Researcher: The target is the BclA C-terminal domain-containing protein from Paenibacillus.

Target sequence: MPNNGADFRGLGANAGNGIVYADGFAGAGGVVGPKTIINTTITFDPPSLATGAIAVSSGITLTGTALGDHVELYPPYDTQGIAVQAQASAANTIVISLHNRSAGTVDLASGTWGVVVKRRV

Starting minibinder: SSPRMREMFDRMLDINERPGDPSGEPGQVFTEEEVREFLRWIDENGIELPERMKEGMRWFKEWLEEAES

Predicted starting complex, target first:
Amino acid sequence: MPNNGADFRGLGANAGNGIVYADGFAGAGGVVGPKTIINTTITFDPPSLATGAIAVSSGITLTGTALGDHVELYPPYDTQGIAVQAQASAANTIVISLHNRSAGTVDLASGTWGVVVKRRV
Amino acid sequence: SSPRMREMFDRMLDINERPGDPSGEPGQVFTEEEVREFLRWIDENGIELPERMKEGMRWFKEWLEEAES
Repeated sequence: MPNNGADFRGLGANAGNGIVYADGFAGAGGVVGPKTIINTTITFDPPSLATGAIAVSSGITLTGTALGDHVELYPPYDTQGIAVQAQASAANTIVISLHNRSAGTVDLASGTWGVVVKRRV
Repeated sequence: SSPRMREMFDRMLDINERPGDPSGEPGQVFTEEEVREFLRWIDENGIELPERMKEGMRWFKEWLEEAES
């Protein structure tokens, strides 16, 4: 079948790893989507949270982040009714906020959380 | 206005202004009522928030509105 949709001029290719290396991708409208700049993990130990409690972590160093970046979290477990959000709070720094929306006290274990940072281009 | 709320504002500002321990400790834990009181204080006194705090406060407001439903 002919490939009607791809022109990868200027892209790095590595036939051995199956990964496309690019500065970005654009849809039919020509708008380039957000660029993933960091895909890593951190060790994070959420505090014990009573029903309704809201926590804000201290700043967590994540070199390469900047104000305005979007931070996505990937918890390593069921968060048991804890809502989580992160933001880039300063250069090279993220902060995690948590809200216990459950009916009881929850103390999530320390764990290895995935963190993805995206930047608008 | 309230010295407690000014102290809470300063603590939140400090979190947003400098990196902490690489492990993320120690953080700050607030009750829902403390956060509701804080948001009310901001509105009633016309406190101007730094731009970086505005998104976090929007998230707190949304979380608290959902908890009321």

Modeller: All structures and binding effects here are computed estimates that experiments would need to confirm.

Researcher: Does changing binder phenylalanine 30 to aspartate give a stronger or weaker binder than the start?

Modeller: Weaker, by prediction, so the start remains the baseline. Phe30 sits in the binder's strand, hydrogen bonding backbone to backbone with target Ile54. The variant cannot be placed reliably, so its contacts are unknown, but a charge may be poorly tolerated beside that hydrophobic residue.

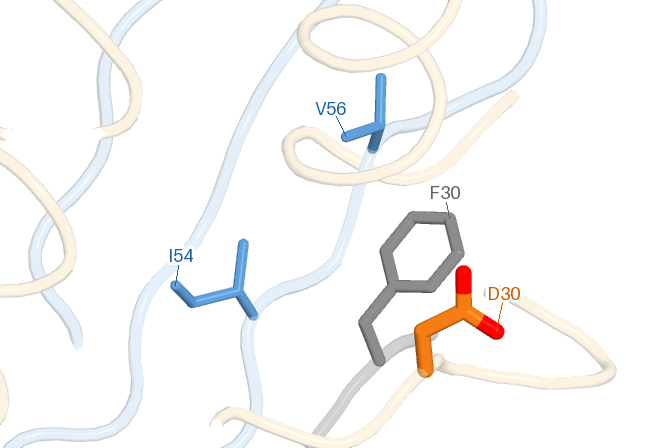
Phenylalanine 30 (gray) to aspartate (orange), overlaid on the earlier pose, with target Ile54 and Val56 in blue. In every panel, a dashed line is a polar contact in that particular model; a bond that most other predictions lack is treated as absent in the text.

Researcher: Does glutamine 28 to methionine make a stronger binder?

Modeller: Yes, it is predicted stronger and becomes the baseline. This strand position keeps its backbone bond with target Val56, whose greasy side chain may favor a nonpolar neighbor. Elsewhere, binder Ile15 leaves Val56, and binder Asn16 trades its hydrogen bond to target Gln87 for a backbone bond to Ser89.

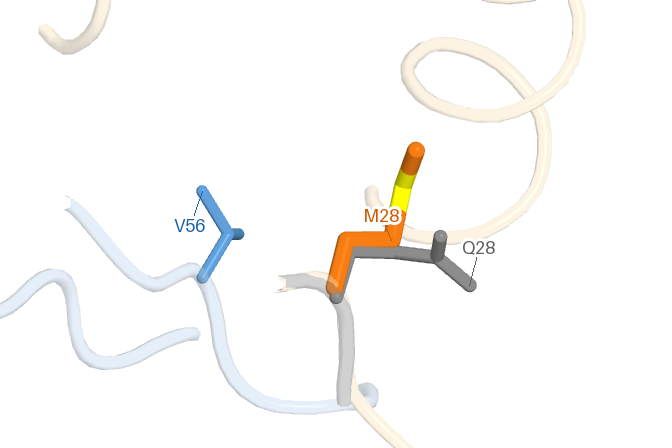
Glutamine 28 to methionine, beside target Val56.

Researcher: With isoleucine 15 to arginine and asparagine 16 to methionine, is the design expected to keep, gain or lose binding?

Modeller: Likely to keep it, and the baseline stands. In the binder's first helix, Arg15 replaces packing against target Ser58 with a hydrogen bond and adds a backbone bond with Gly59. Met16 contacts target Ser89 as asparagine does. Binder Met12 loses target Val56, possibly offsetting the additions.

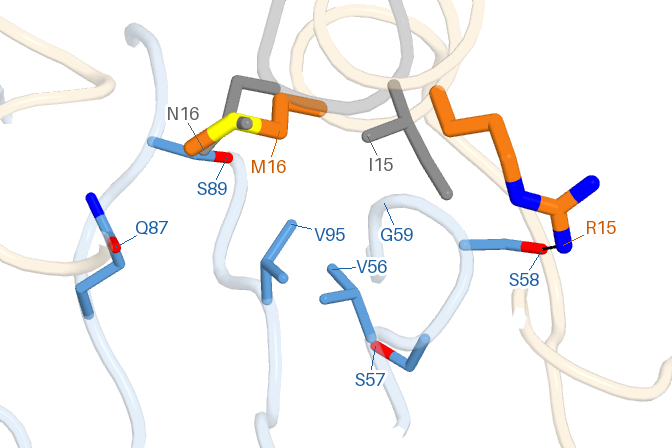
Isoleucine 15 to arginine and asparagine 16 to methionine, near target Ser58, Gly59 and Ser89.

Researcher: Is asparagine 16 to leucine alone stronger or weaker than the baseline?

Modeller: Far stronger in the prediction, and it is carried forward. Leu16 keeps the contacts with target Ser89 and also reaches Val95, a plausible hydrophobic partner for its branched side chain. Binder Arg52 gains a bond to the target's Ser89 backbone and binder Trp59 meets target Ser97, although binder Gly20 loses its bond with target Gly59.

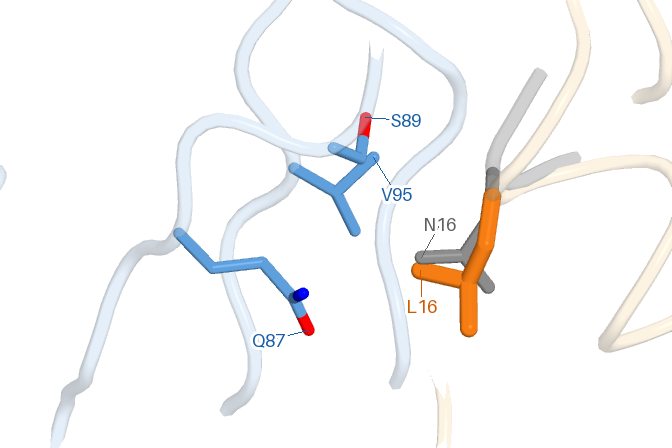
Asparagine 16 to leucine, with target Gln87, Ser89 and Val95.

Researcher: Does arginine 52 to phenylalanine, in the binder's third helix, strengthen binding?

Modeller: No, computed binding is weaker, so arginine stays. The backbone bond to target Gln87 survives, but the ring rests against Ser89 instead of hydrogen bonding to its backbone. A rigid aromatic group may fit this polar spot poorly.

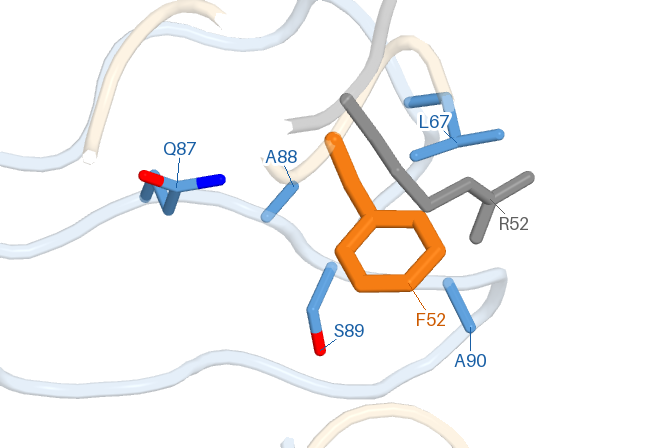
Arginine 52 to phenylalanine, near target Leu67, Gln87 and Ser89.

Researcher: Should leucine 64 to isoleucine keep, gain or lose binding?

Modeller: It is likely to lose binding and is dropped. Either side chain only grazes target Ile54 from the third helix, so the contacts do not explain the loss.

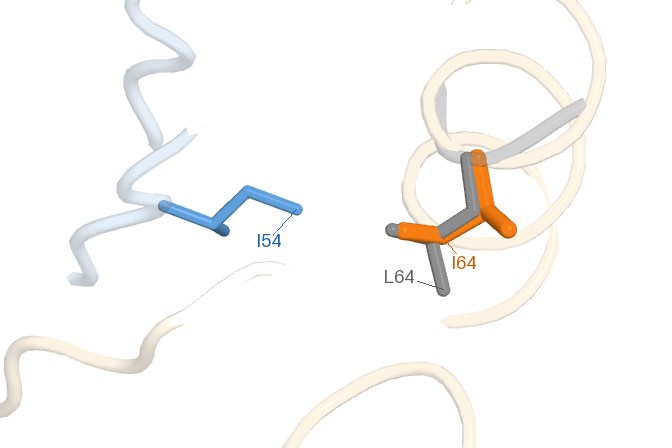
Leucine 64 to isoleucine, beside target Ile54.

Researcher: Is arginine 52 to serine stronger or weaker than the baseline?

Modeller: Stronger as modelled, making it the new baseline. Ser52 keeps the backbone bond to target Gln87 and gives up the bond to Ser89, while binder Glu51 settles against target Leu67. Phenylalanine loses that same bond, so serine's small size or polarity may be what separates them.

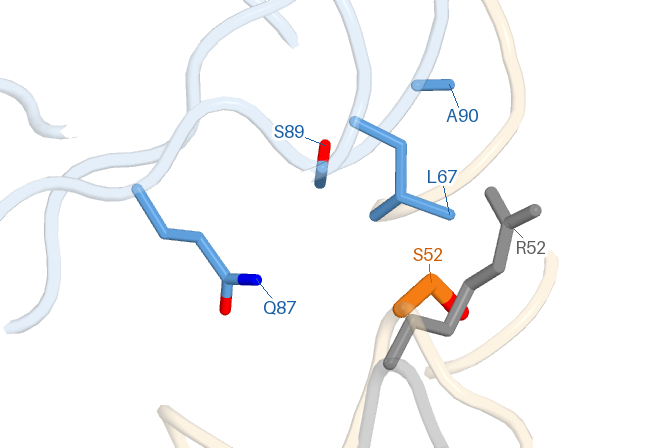
Arginine 52 to serine, with target Leu67, Gln87 and Ser89.

Researcher: The next step combines tryptophan 59 to asparagine with tryptophan 63 to histidine. Is that stronger?

Modeller: No, it is predicted weaker, and both tryptophans stay in the third helix. Trp59 covers target Gln85, Ala86, Gln87 and Ser97, whereas Asn59 reaches only Gln85. His63 adds hydrogen bonds to target Ser97 and His99 but loses Ile54. Reduced burial may outweigh the new bonds, though neither substitution can be blamed alone.

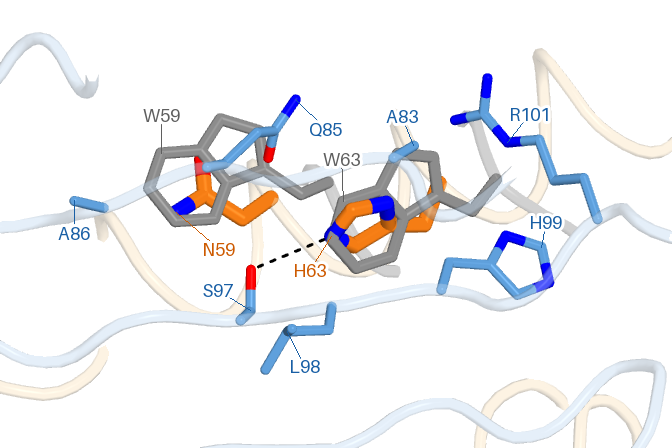
Tryptophan 59 to asparagine and tryptophan 63 to histidine, with target Gln85, Ser97 and His99.

Researcher: Is glycine 56 to glutamine expected to keep, gain or lose binding?

Modeller: Likely to keep it, leaving the baseline unchanged. Gly56, in the third helix, hardly reaches target Gln87, while glutamine hydrogen bonds to Ser97. That gain may be cancelled as binder Val29 and Glu51 lose target Leu49 and Leu67, respectively.

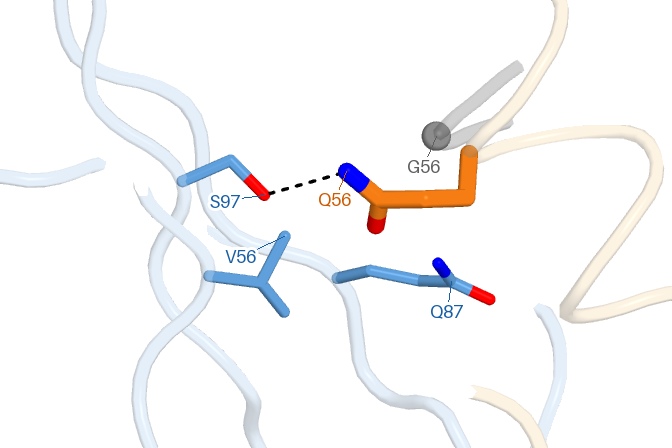
Glycine 56 to glutamine, near target Val56, Gln87 and Ser97.

Researcher: Is isoleucine 15 to alanine with leucine 16 to methionine stronger or weaker?

Modeller: Neither: it is predicted about on par and is not adopted. Ala15 exchanges packing against target Ser58 for a backbone bond with Gly59. Met16 preserves leucine's contacts with target Ser89 and Val95, suggesting that another sizeable hydrophobic side chain can serve there.

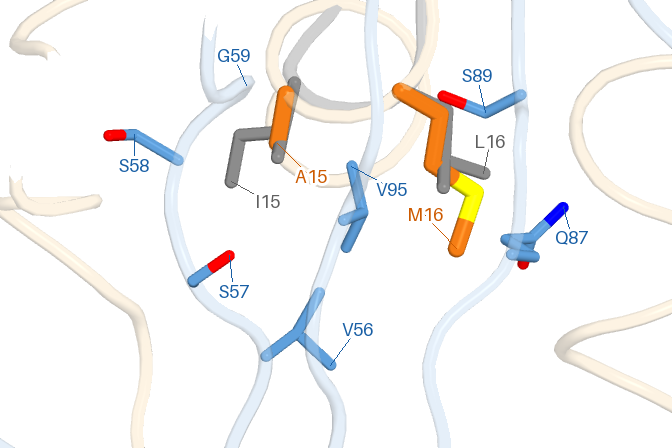
Isoleucine 15 to alanine and leucine 16 to methionine, with target Ser58, Gly59, Ser89 and Val95.

Researcher: Does glycine 20 to methionine give a stronger binder?

Modeller: No, modelled binding weakens, so glycine remains. This loop residue's backbone bond moves from target Thr61 to Gly59, and binder Pro19 gains contact with target Thr93. The contacts show no clear penalty, but the loop may need glycine's flexibility.

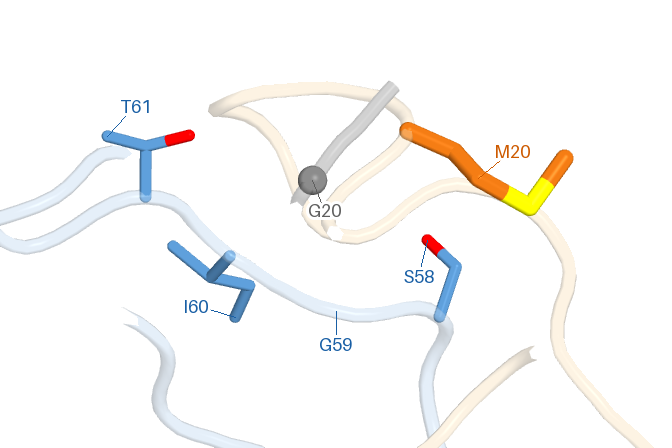
Glycine 20 to methionine, near target Gly59 and Thr61.

Researcher: Would glutamate 66 to leucine keep, gain or lose binding?

Modeller: It is expected to lose binding and is set aside. Glu66, late in the third helix, forms a salt bridge with target Arg101. Leucine offers only a backbone hydrogen bond there, so the missing charge pair is the likely cost.

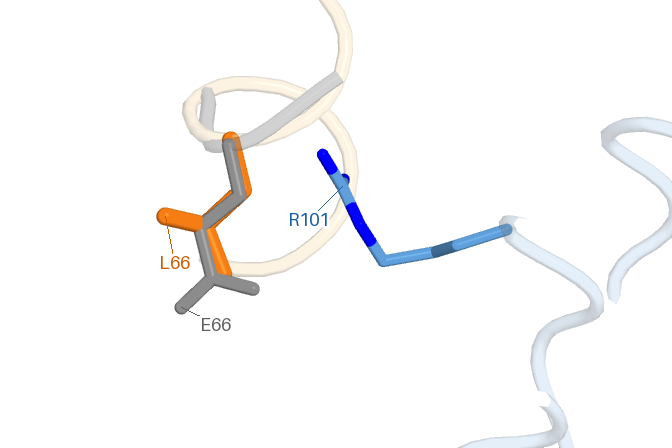
Glutamate 66 to leucine, beside target Arg101.

Researcher: Is leucine 16 to arginine with tryptophan 59 to valine stronger or weaker than the baseline?

Modeller: Stronger by prediction, and both substitutions join the baseline. Arg16 retains the contacts with target Ser89 and Val95 and adds a hydrogen bond to Gln87, as suits a long carbon stem with a polar tip. Val59 keeps only target Gln85, while binder Ile15 gains target Val56, and binder Ile15 and Gly20 bond with target Gly59. These gains may outweigh the lost tryptophan surface, but the credit cannot be divided.

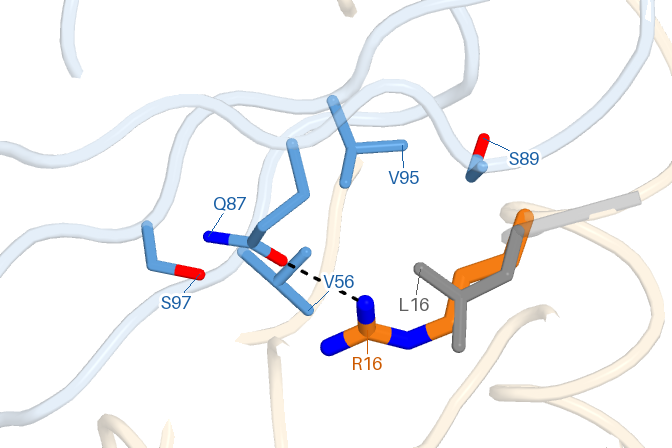
Leucine 16 to arginine, with target Gln87, Ser89 and Val95.

Researcher: Do valine 35 to isoleucine and glutamate 51 to arginine make it stronger?

Modeller: No, computed binding is equivalent, so neither is kept. In the second helix, Ile35 lies against target Ile54 just as valine does. Arg51 makes fuller contact with target Leu67 than glutamate does, without evident benefit.

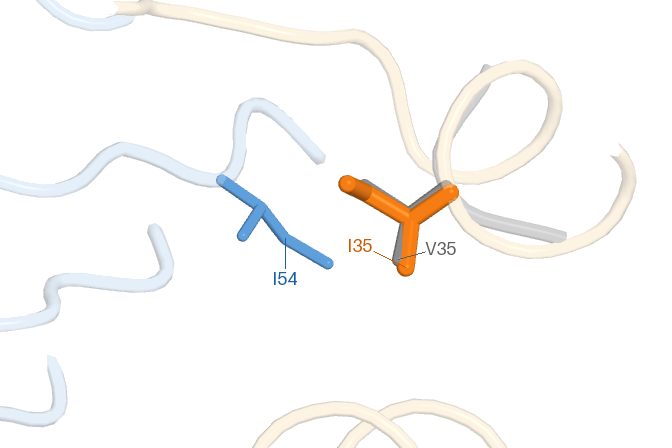
Valine 35 to isoleucine, beside target Ile54.

Researcher: With isoleucine 15 to leucine and glutamate 32 to methionine, should the design keep, gain or lose binding?

Modeller: It is likely to lose a great deal, and the baseline holds. There, Ile15 contacts target Val56 and Gly59, while Glu32, in the second helix, rests on target Gly52 and hydrogen bonds to His99. Methionine would be a poor partner for that bond, and leucine branches differently, but the variant has no trustworthy placement and either substitution could be responsible.

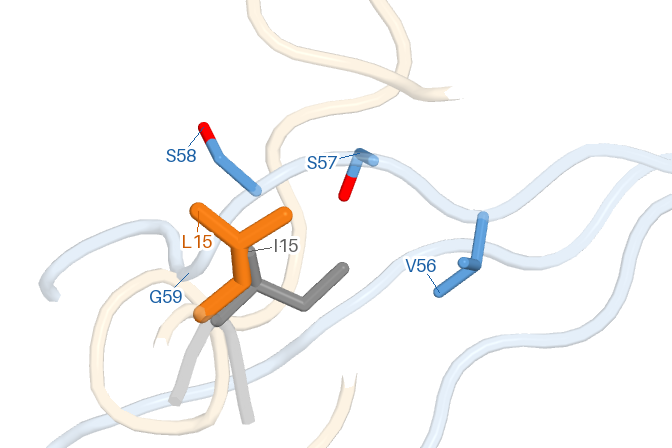
Isoleucine 15 to leucine, overlaid on the earlier pose, near target Val56 and Gly59.

Researcher: Is arginine 18 to proline stronger or weaker?

Modeller: Weaker in the prediction, so arginine stays. Arg18 only brushes target Gly59, whereas proline lies against Thr93. Proline may restrict this binder loop unfavorably despite the added contact.

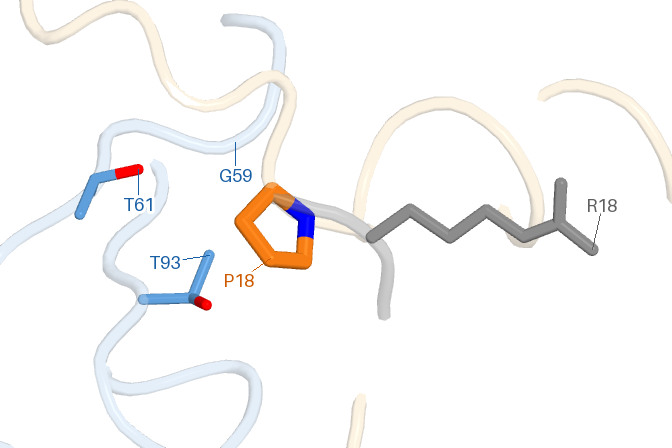
Arginine 18 to proline, with target Gly59, Thr61 and Thr93.

Researcher: Which design ranks highest overall?

Modeller: The one carrying asparagine 16 to arginine, glutamine 28 to methionine, arginine 52 to serine and tryptophan 59 to valine. It is predicted to bind far better than the start, with a confidently modelled interface.

Its sequence: SSPRMREMFDRMLDIRERPGDPSGEPGMVFTEEEVREFLRWIDENGIELPESMKEGMRVFKEWLEEAES

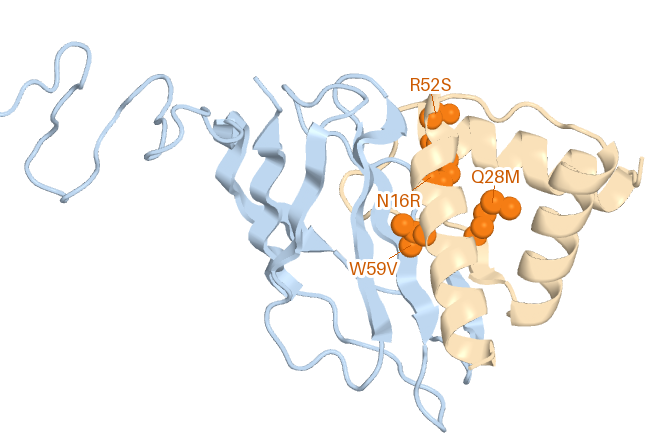
The final complex, with the target pale blue, the binder pale orange and side chains that differ from the start as orange spheres.

Researcher: What does this target want from a binder?

Modeller: The predictions favor a strand with nonpolar Met28 and Phe30 pairing with the backbone of target Val56 and Ile54, while binder Val35, Phe60 and Leu64 surround Ile54. Binder position 16 does best with a side chain that reaches target Val95, either leucine or, alongside Val59, arginine. Position 52 favors small, polar serine. The best design also retains Ile15 against target Val56, Trp63 over target Ser97 to His99, Glu32 bonded to target His99, and Glu66 paired with target Arg101.

In the binder, the predictions argue against aspartate at 30, phenylalanine at 52, isoleucine at 64, leucine at 66, and proline at 18 or methionine at 20 in the loop. They also disfavor Asn59 with His63, and especially Leu15 with Met32. Extra hydrogen bonds do not reliably improve predicted binding when packing is lost elsewhere.